# Side-chain recognition in a minibinder for sarcosine oxidase subunit gamma

The target was sarcosine oxidase subunit gamma from Actinomycetes.

Target sequence: MARTGGAARLRVLPFPSQVELRLDDEDADCFGPRVGQFLDCGMPAPGTATGEGDPHILWAGPGWYLIVDRPDRAPGILAGLHDALGGDCGGTCGSAVDVSAARTVLELSGPSAGDVLRHGCALDLHPRVFGPRRCAQTQLAQAQVMLHRTAPDEYRIFVRFSYADYLTRWLLDAMTEYLPA

Starting binder sequence: MARLRFNFGGIELEIELPPEYIEAIREEFRLQKRLYERYGRDIDPRAILSLILKIHRAAAEARARARS

This is the structural model for those sequences.
Amino acid sequence: MARTGGAARLRVLPFPSQVELRLDDEDADCFGPRVGQFLDCGMPAPGTATGEGDPHILWAGPGWYLIVDRPDRAPGILAGLHDALGGDCGGTCGSAVDVSAARTVLELSGPSAGDVLRHGCALDLHPRVFGPRRCAQTQLAQAQVMLHRTAPDEYRIFVRFSYADYLTRWLLDAMTEYLPA
Amino acid sequence: MARLRFNFGGIELEIELPPEYIEAIREEFRLQKRLYERYGRDIDPRAILSLILKIHRAAAEARARARS
Repeated sequence: MARTGGAARLRVLPFPSQVELRLDDEDADCFGPRVGQFLDCGMPAPGTATGEGDPHILWAGPGWYLIVDRPDRAPGILAGLHDALGGDCGGTCGSAVDVSAARTVLELSGPSAGDVLRHGCALDLHPRVFGPRRCAQTQLAQAQVMLHRTAPDEYRIFVRFSYADYLTRWLLDAMTEYLPA
Repeated sequence: MARLRFNFGGIELEIELPPEYIEAIREEFRLQKRLYERYGRDIDPRAILSLILKIHRAAAEARARARS
């Protein structure tokens, strides 16, 4: 009979809101302060996330942000972003899209969480390099993911729907090496 | 939230789902039970995980469409 190990734990998060925000550099200078004021958190620097819980913003790449919140918040986020991106700022290319259904979000936590990830991730997970509030798009096993370290022993893993079953099975197999004796 | 626990390879996986999706979960479990009854064995935990992940995604898509 299987039992829960204390070293690492896996959860499937219940339907976090996800909104993709596209702002090139000129639009980020212009609209960034408005977006930050609406969400009550600043726009993240490359490789980081901002916000104290929900909502929070992950840097996903140049001109590309992922806004994450509790379930059922995407319509309010879109409405607020449309207001923040409206107006005369030289606005040309800013856009926001509800992508809540695009990725499953897994939460891997516990003292062995980093060791589990190292089985299939080449990213340097040392706290000096990838500490809390860091995020990166990377490969985990055979899946492309957004990896967000939310606490010293806690990671959120955003994986496209089509890979979620594969990646969850991979994680569970990797976690077996850390079950108590 | 409805809390579901699954046994997989010696590890428990915990999933929480909003209550409004309970009937969809029940319908899928009924279907899976009918499919497995002729084999005379317990339902495979990994098959249940795949099912729950599908329900989870379908629910997320339905929420997104209702807001567009």

Every structure and every effect on binding described here was predicted by computation, and none was measured.

## The second helix of the binder

The first variant carried R46F. Binder Arg46 lay against target Arg169 and formed a hydrogen bond to it through the backbone, placing two positive charges close together. The variant ranked about level with the starting design, which remained the parent sequence. Phe46 kept the hydrogen bond, removed the charge pairing and also reached target Leu172, so the neighboring charges had probably cost little.

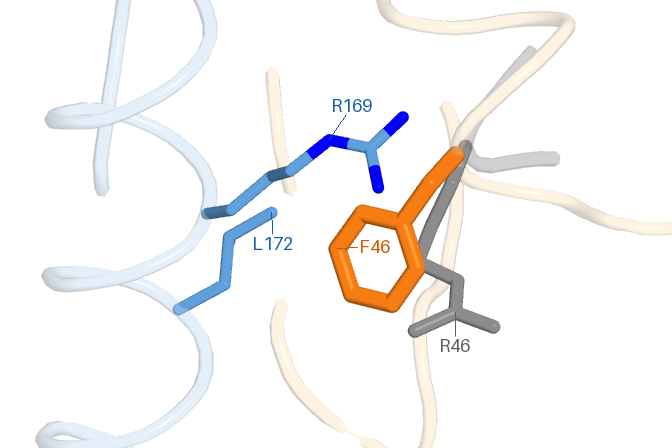
R46F beside target Arg169 and Leu172, with the old side chain in gray, the new one in orange and target residues in blue. In every panel, a dashed line is a polar contact in that particular model; some don't hold up in repeat predictions, and the text doesn't count them.

R67D reversed the charge near the end of the same helix, where binder Arg67 rested on target Pro75. The ranking was essentially unchanged, and the mutation was not kept. Asp67 could not be placed reliably, leaving the result without a structural explanation.

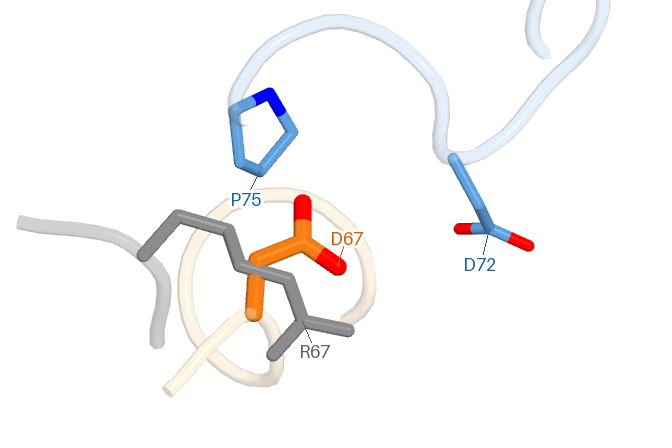
R67D with target Asp72 and Pro75.

L49M replaced a binder leucine that touched target Thr168. This variant scored far above the parent sequence and took its place. Met49 reached target Val12 as well as Thr168, suggesting that a longer, flexible side chain better filled the space between the target's strand and helix. Elsewhere, binder Glu12 gained a backbone hydrogen bond with target Ala8, Arg46 met target Leu172, and Arg57 bonded to the backbone of target Ala101. Binder Phe8 lost contact with Leu172, and Arg46 lost its hydrogen bond to Arg169.

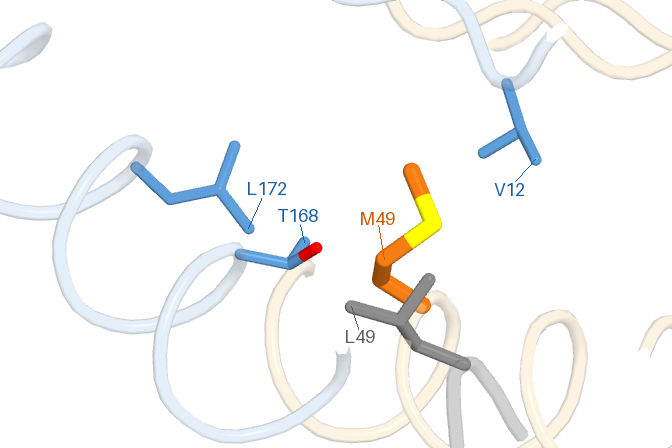
L49M among target Val12, Thr168 and Leu172.

## The paired strands and the flanking helix

E12P fell in the binder's second strand, where Glu12 made backbone hydrogen bonds with target Ala8 and Leu10 and lay against target Arg9. The variant ranked far worse and was discarded. No dependable geometry emerged for Pro12. Proline lacks an amide hydrogen and restricts the backbone, so it probably disturbed the pairing of the binder's strand with the target's.

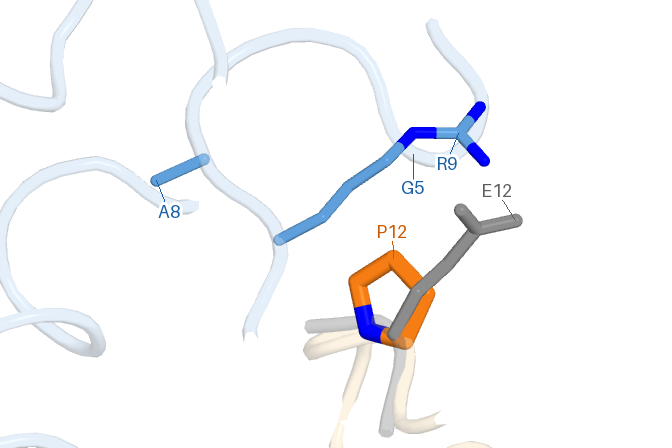
E12P with target Gly5, Ala8 and Arg9.

The next variant combined R46K, A60G and R63F. Binder Arg46 touched target Arg169 and Leu172 and formed a salt bridge with Asp173. Binder Ala60 and Arg63 both met target Phe15, and Arg63 also paired with target Asp72. The combination scored above the parent sequence, and all three mutations were carried forward.

Lys46 preserved the contacts and salt bridge without the close approach of like charges, while Gly60 only grazed Phe15. Phe63 gave up its predecessor's salt bridge to lie against target Phe15, Pro71 and Asp72, and binder Arg67 also gained contact with Asp72. An aromatic ring plausibly suited this partly nonpolar patch, although no mutation could be credited individually.

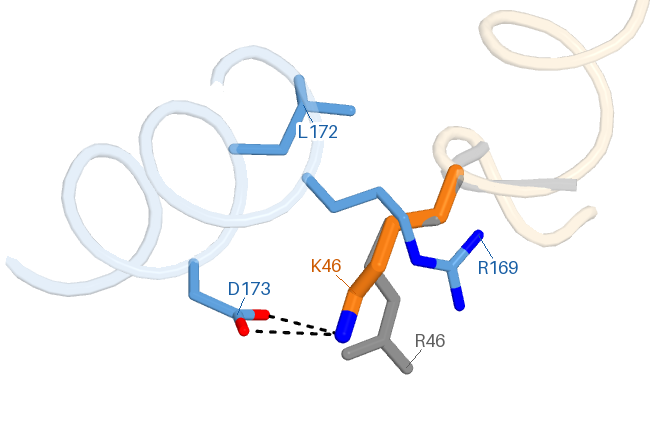
R46K near target Arg169, Leu172 and Asp173.

E12P was then tested in the new parent sequence, whose Glu12 still paired with the backbone of target Ala8 and Leu10 and touched Arg9. Again it scored far below and was dropped. The position of Pro12 remained uncertain, and the changes in the helix had evidently not compensated for proline in the strand.

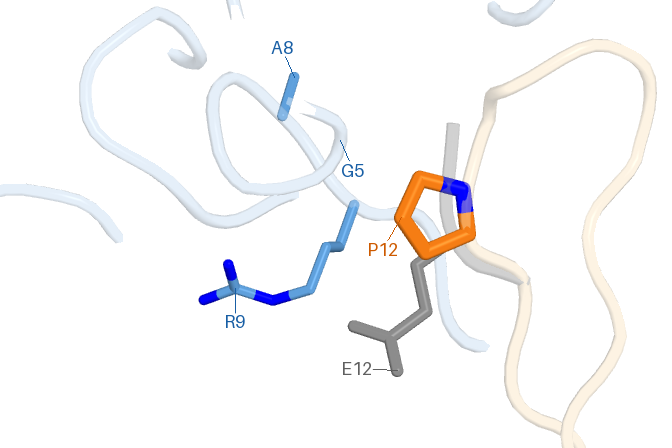
E12P shown against target Gly5, Ala8 and Arg9.

M1F, E14D and M49F were introduced together. Binder Met1 touched target Pro14 and Phe15, and Met49 touched target Leu10, Thr168 and Leu172. Binder Glu14 formed salt bridges with target Arg9 and Arg11 and backbone hydrogen bonds with Leu10 and Val12. The variant ranked worse, so the parent sequence stood.

Phe1 added contact with target Pro71, Phe49 exchanged Leu172 for Val12, and binder Arg3 came close to the like-charged target Arg9. Asp14 retained the backbone bonds but lost the salt bridge to Arg11. Its shorter reach may have contributed, though the three effects were not separated.

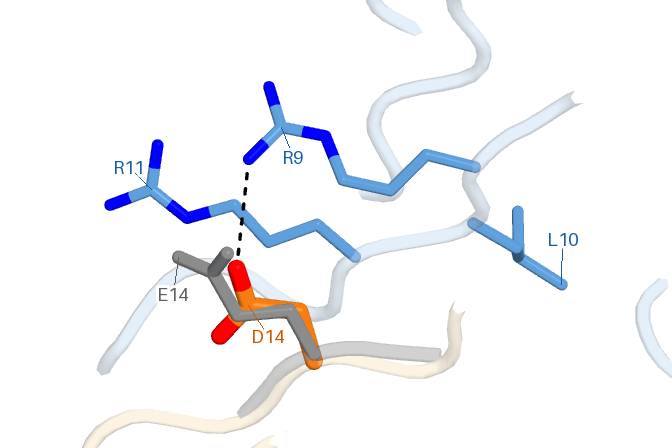
E14D alongside target Arg9, Leu10 and Arg11.

Another variant joined I11L, R57Q and F63Y. Binder Ile11 sat against target Met175, Thr176 and Leu179. Binder Arg57 touched target Phe161 and bonded to the Ala101 backbone, while Phe63 covered target Phe15, Pro71 and Asp72. This set scored far below the parent sequence and was rejected.

Leu11 kept the same partners, and Gln57 stayed on Phe161 but bonded to target Thr104 instead. Tyr63 gained a hydrogen bond to Asp72 and lost Pro71. Binder Glu12 also lost its backbone bond with target Ala8. The new polar contacts apparently did not offset these losses, but the responsible mutation was unclear.

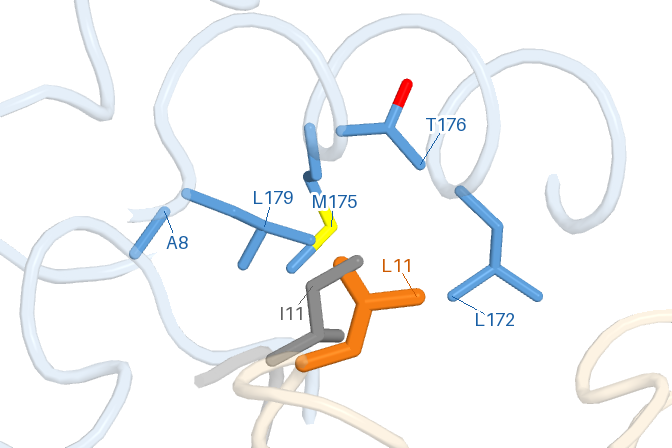
I11L with target Ala8, Leu172, Met175, Thr176 and Leu179.

E14R reversed the charge of binder Glu14, the salt-bridge partner of target Arg9 and Arg11. It ranked worse and was not retained. Arg14 maintained the backbone pairing with target Leu10 and Val12, but lost the salt bridges and put a positive charge beside Arg9. Although binder Arg5 no longer approached Arg9, the result pointed to a preference for an acidic side chain over these target arginines.

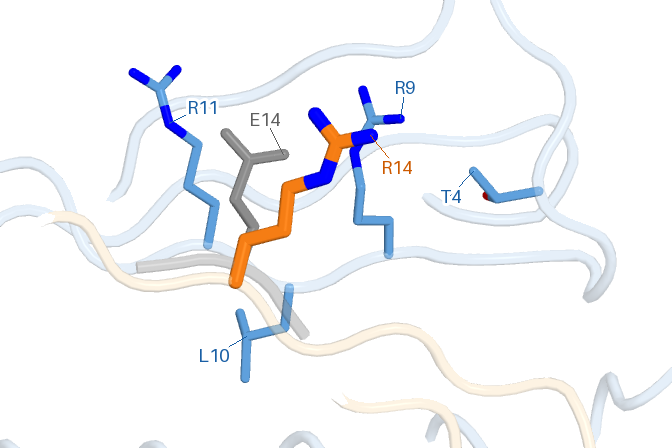
E14R with target Thr4, Arg9, Leu10 and Arg11.

## The strand edge and the surface around target Phe15

R3Y, E12K and A59Q altered three parts of the binder. Arg3 lay near the like-charged target Arg11, Glu12 touched target Arg9 while pairing with Ala8 and Leu10, and Ala59 met target Phe15. The variant ranked far worse and was set aside. None of the new residues could be located with confidence. Lysine might have been repelled by Arg9, or glutamine might have crowded Phe15, but both ideas remained conjecture.

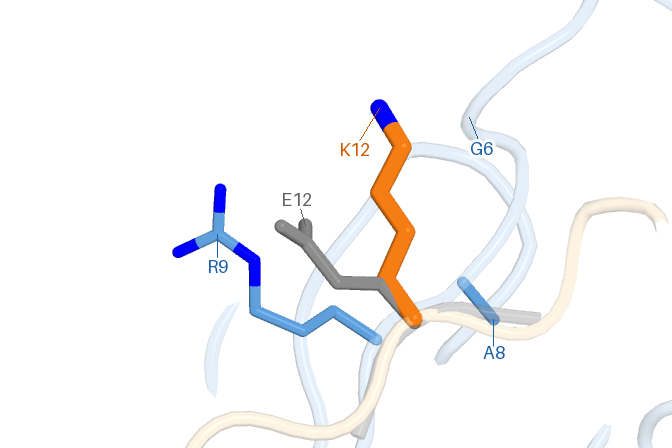
E12K near target Gly6, Ala8 and Arg9.

G9E, K46R and H56L came next. Binder Gly9 brushed target Leu179, and Lys46 touched target Arg169 and Leu172 while pairing with Asp173. Binder His56 contacted target Val12 and Phe15 and hydrogen-bonded to the Leu13 backbone. The variant scored far below the parent sequence, which was retained. The model left all three placements unresolved. Arginine had already been tolerated at position 46, so suspicion fell more on the loss of a flexible loop glycine or on Leu56, whose side chain could not hydrogen-bond.

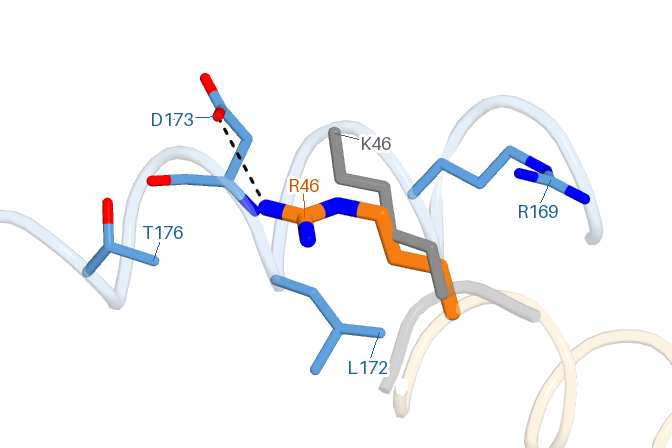
K46R with target Arg169, Leu172, Asp173 and Thr176.

The following variant combined E12P, H56N and R67H. Binder Glu12 and His56 had the contacts just described, and Arg67 formed a salt bridge with target Asp72. It ranked far worse and went no further.

Pro12 kept a backbone bond with target Leu10 but lost the one with Ala8. Asn56 touched only target Val12, and His67 met Asp72 without a salt bridge. Binder Ile11 shifted from target Thr176 toward Leu172, and Glu14 lost its salt bridge with target Arg9. Since E12P alone had produced a large drop, it was the likeliest cause.

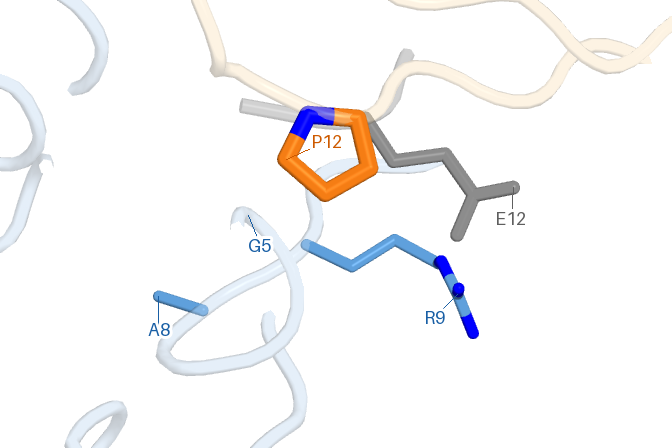
E12P in the three-mutation variant, with target Gly5, Ala8 and Arg9.

## Side chains around target Val12 and the adjoining strand

I15V removed one carbon from binder Ile15, which rested on target Val12. The variant scored above the parent sequence and replaced it. Val15 made only marginal contact with Val12, so the contacts did not explain the gain. A smaller side chain that still favored a strand may have let its neighbors settle more easily.

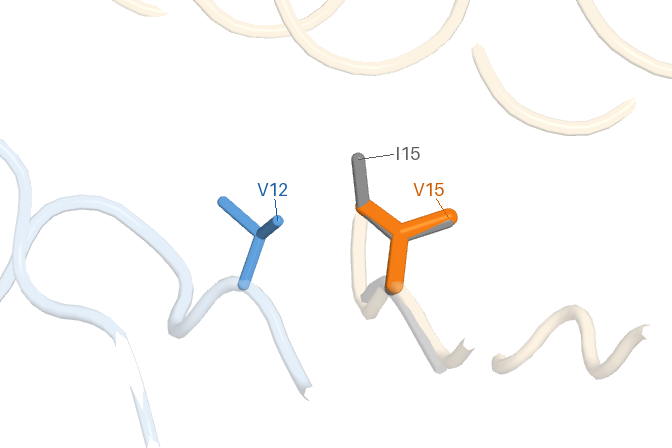
I15V next to target Val12.

A2E, M49F and H56N were then combined. Binder Ala2 had no persistent contact with the target, Met49 touched target Leu10, Thr168 and Leu172, and His56 met target Val12, Phe15 and the Leu13 backbone. This variant ranked better and became the parent sequence.

Glu2 likewise made no lasting contact. Phe49 lay against target Leu10, Arg11, Val12 and Thr168, while Asn56 gave up Phe15 but kept Val12 and the Leu13 hydrogen bond. Binder Val15 settled onto Val12, Arg67 regained target Pro75, and Glu16 left target Pro14. Both M49F and H56N had appeared in lower-ranking variants, so their accompanying mutations probably mattered, and neither was shown to help alone.

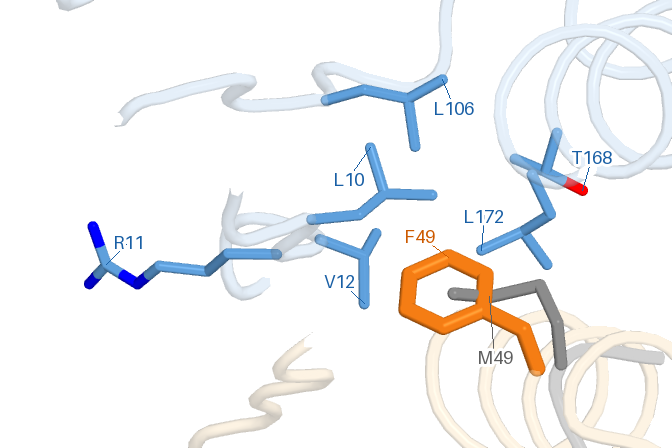
M49F among target Leu10, Arg11, Val12, Leu106, Thr168 and Leu172.

G9Q, E12P and I25V formed another set. Binder Gly9 skimmed target Leu179 and Pro180, and Ile25, in the first helix, had no regular target partner. Binder Glu12 paired with target Ala8 and Leu10 and now also formed a salt bridge with Arg9. The variant scored far below the parent sequence and was not adopted.

Gln9 brushed only Leu179, and Val25 stayed out of the interface. Pro12 touched target Gly5 and Arg9 and kept the Leu10 bond, but lost the Ala8 bond and the salt bridge. Neighboring contacts also shifted, with binder Ile11 leaving target Thr176 and Val15 leaving Val12. Disrupted strand pairing was again the probable explanation.

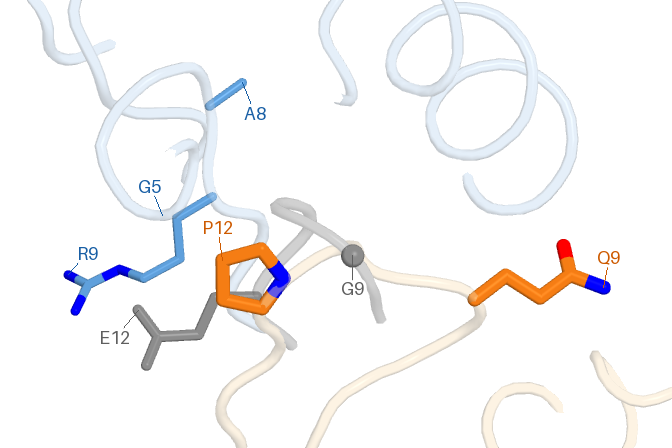
E12P and G9Q with target Gly5, Ala8 and Arg9.

## The complete interface

The best design carried A2E, I15V, R46K, L49F, H56N, A60G and R63F. It ranked far better than the starting design, and its interface was predicted with confidence.

Final binder sequence: MERLRFNFGGIELEVELPPEYIEAIREEFRLQKRLYERYGRDIDPKAIFSLILKINRAAGEAFARARS

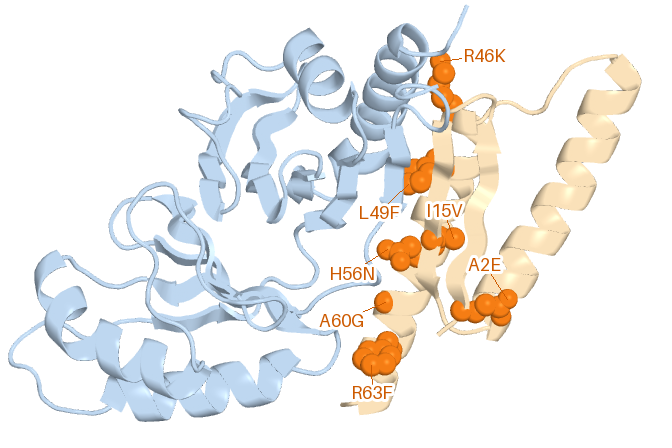
The final complex, with the target in pale blue, the binder in pale orange and side chains that differ from the start as orange spheres.

The predictions favored a binder strand paired with target Ala8, Leu10 and Val12 through the backbone of binder positions 12 and 14. Glutamate suited both positions, complementing target Arg9 and Arg11. On either side, binder Ile11 covered target Met175, Thr176 and Leu179, and valine was preferred to isoleucine at position 15.

On the binder's helix, they favored a large nonpolar residue at position 49, methionine or in a suitable context phenylalanine, between the target's strand and Thr168. Position 56 accommodated histidine or asparagine bonding to the target Leu13 backbone. The best design also placed Phe63 over target Phe15 and Pro71, Lys46 beside target Asp173 and Arg57 by target Ala101 and Phe161, although these were not shown to be individually necessary. Binder Ser50 and Leu53, never varied, met the target helix around Asp165. Positions 46 and 67 each tolerated a very different side chain.

The predictions argued most clearly against proline at binder position 12 and a positive charge at position 14. Lysine at 12, aspartate at 14, leucine at 56 and replacements of Gly9 also warranted caution, though each was tested only alongside other mutations.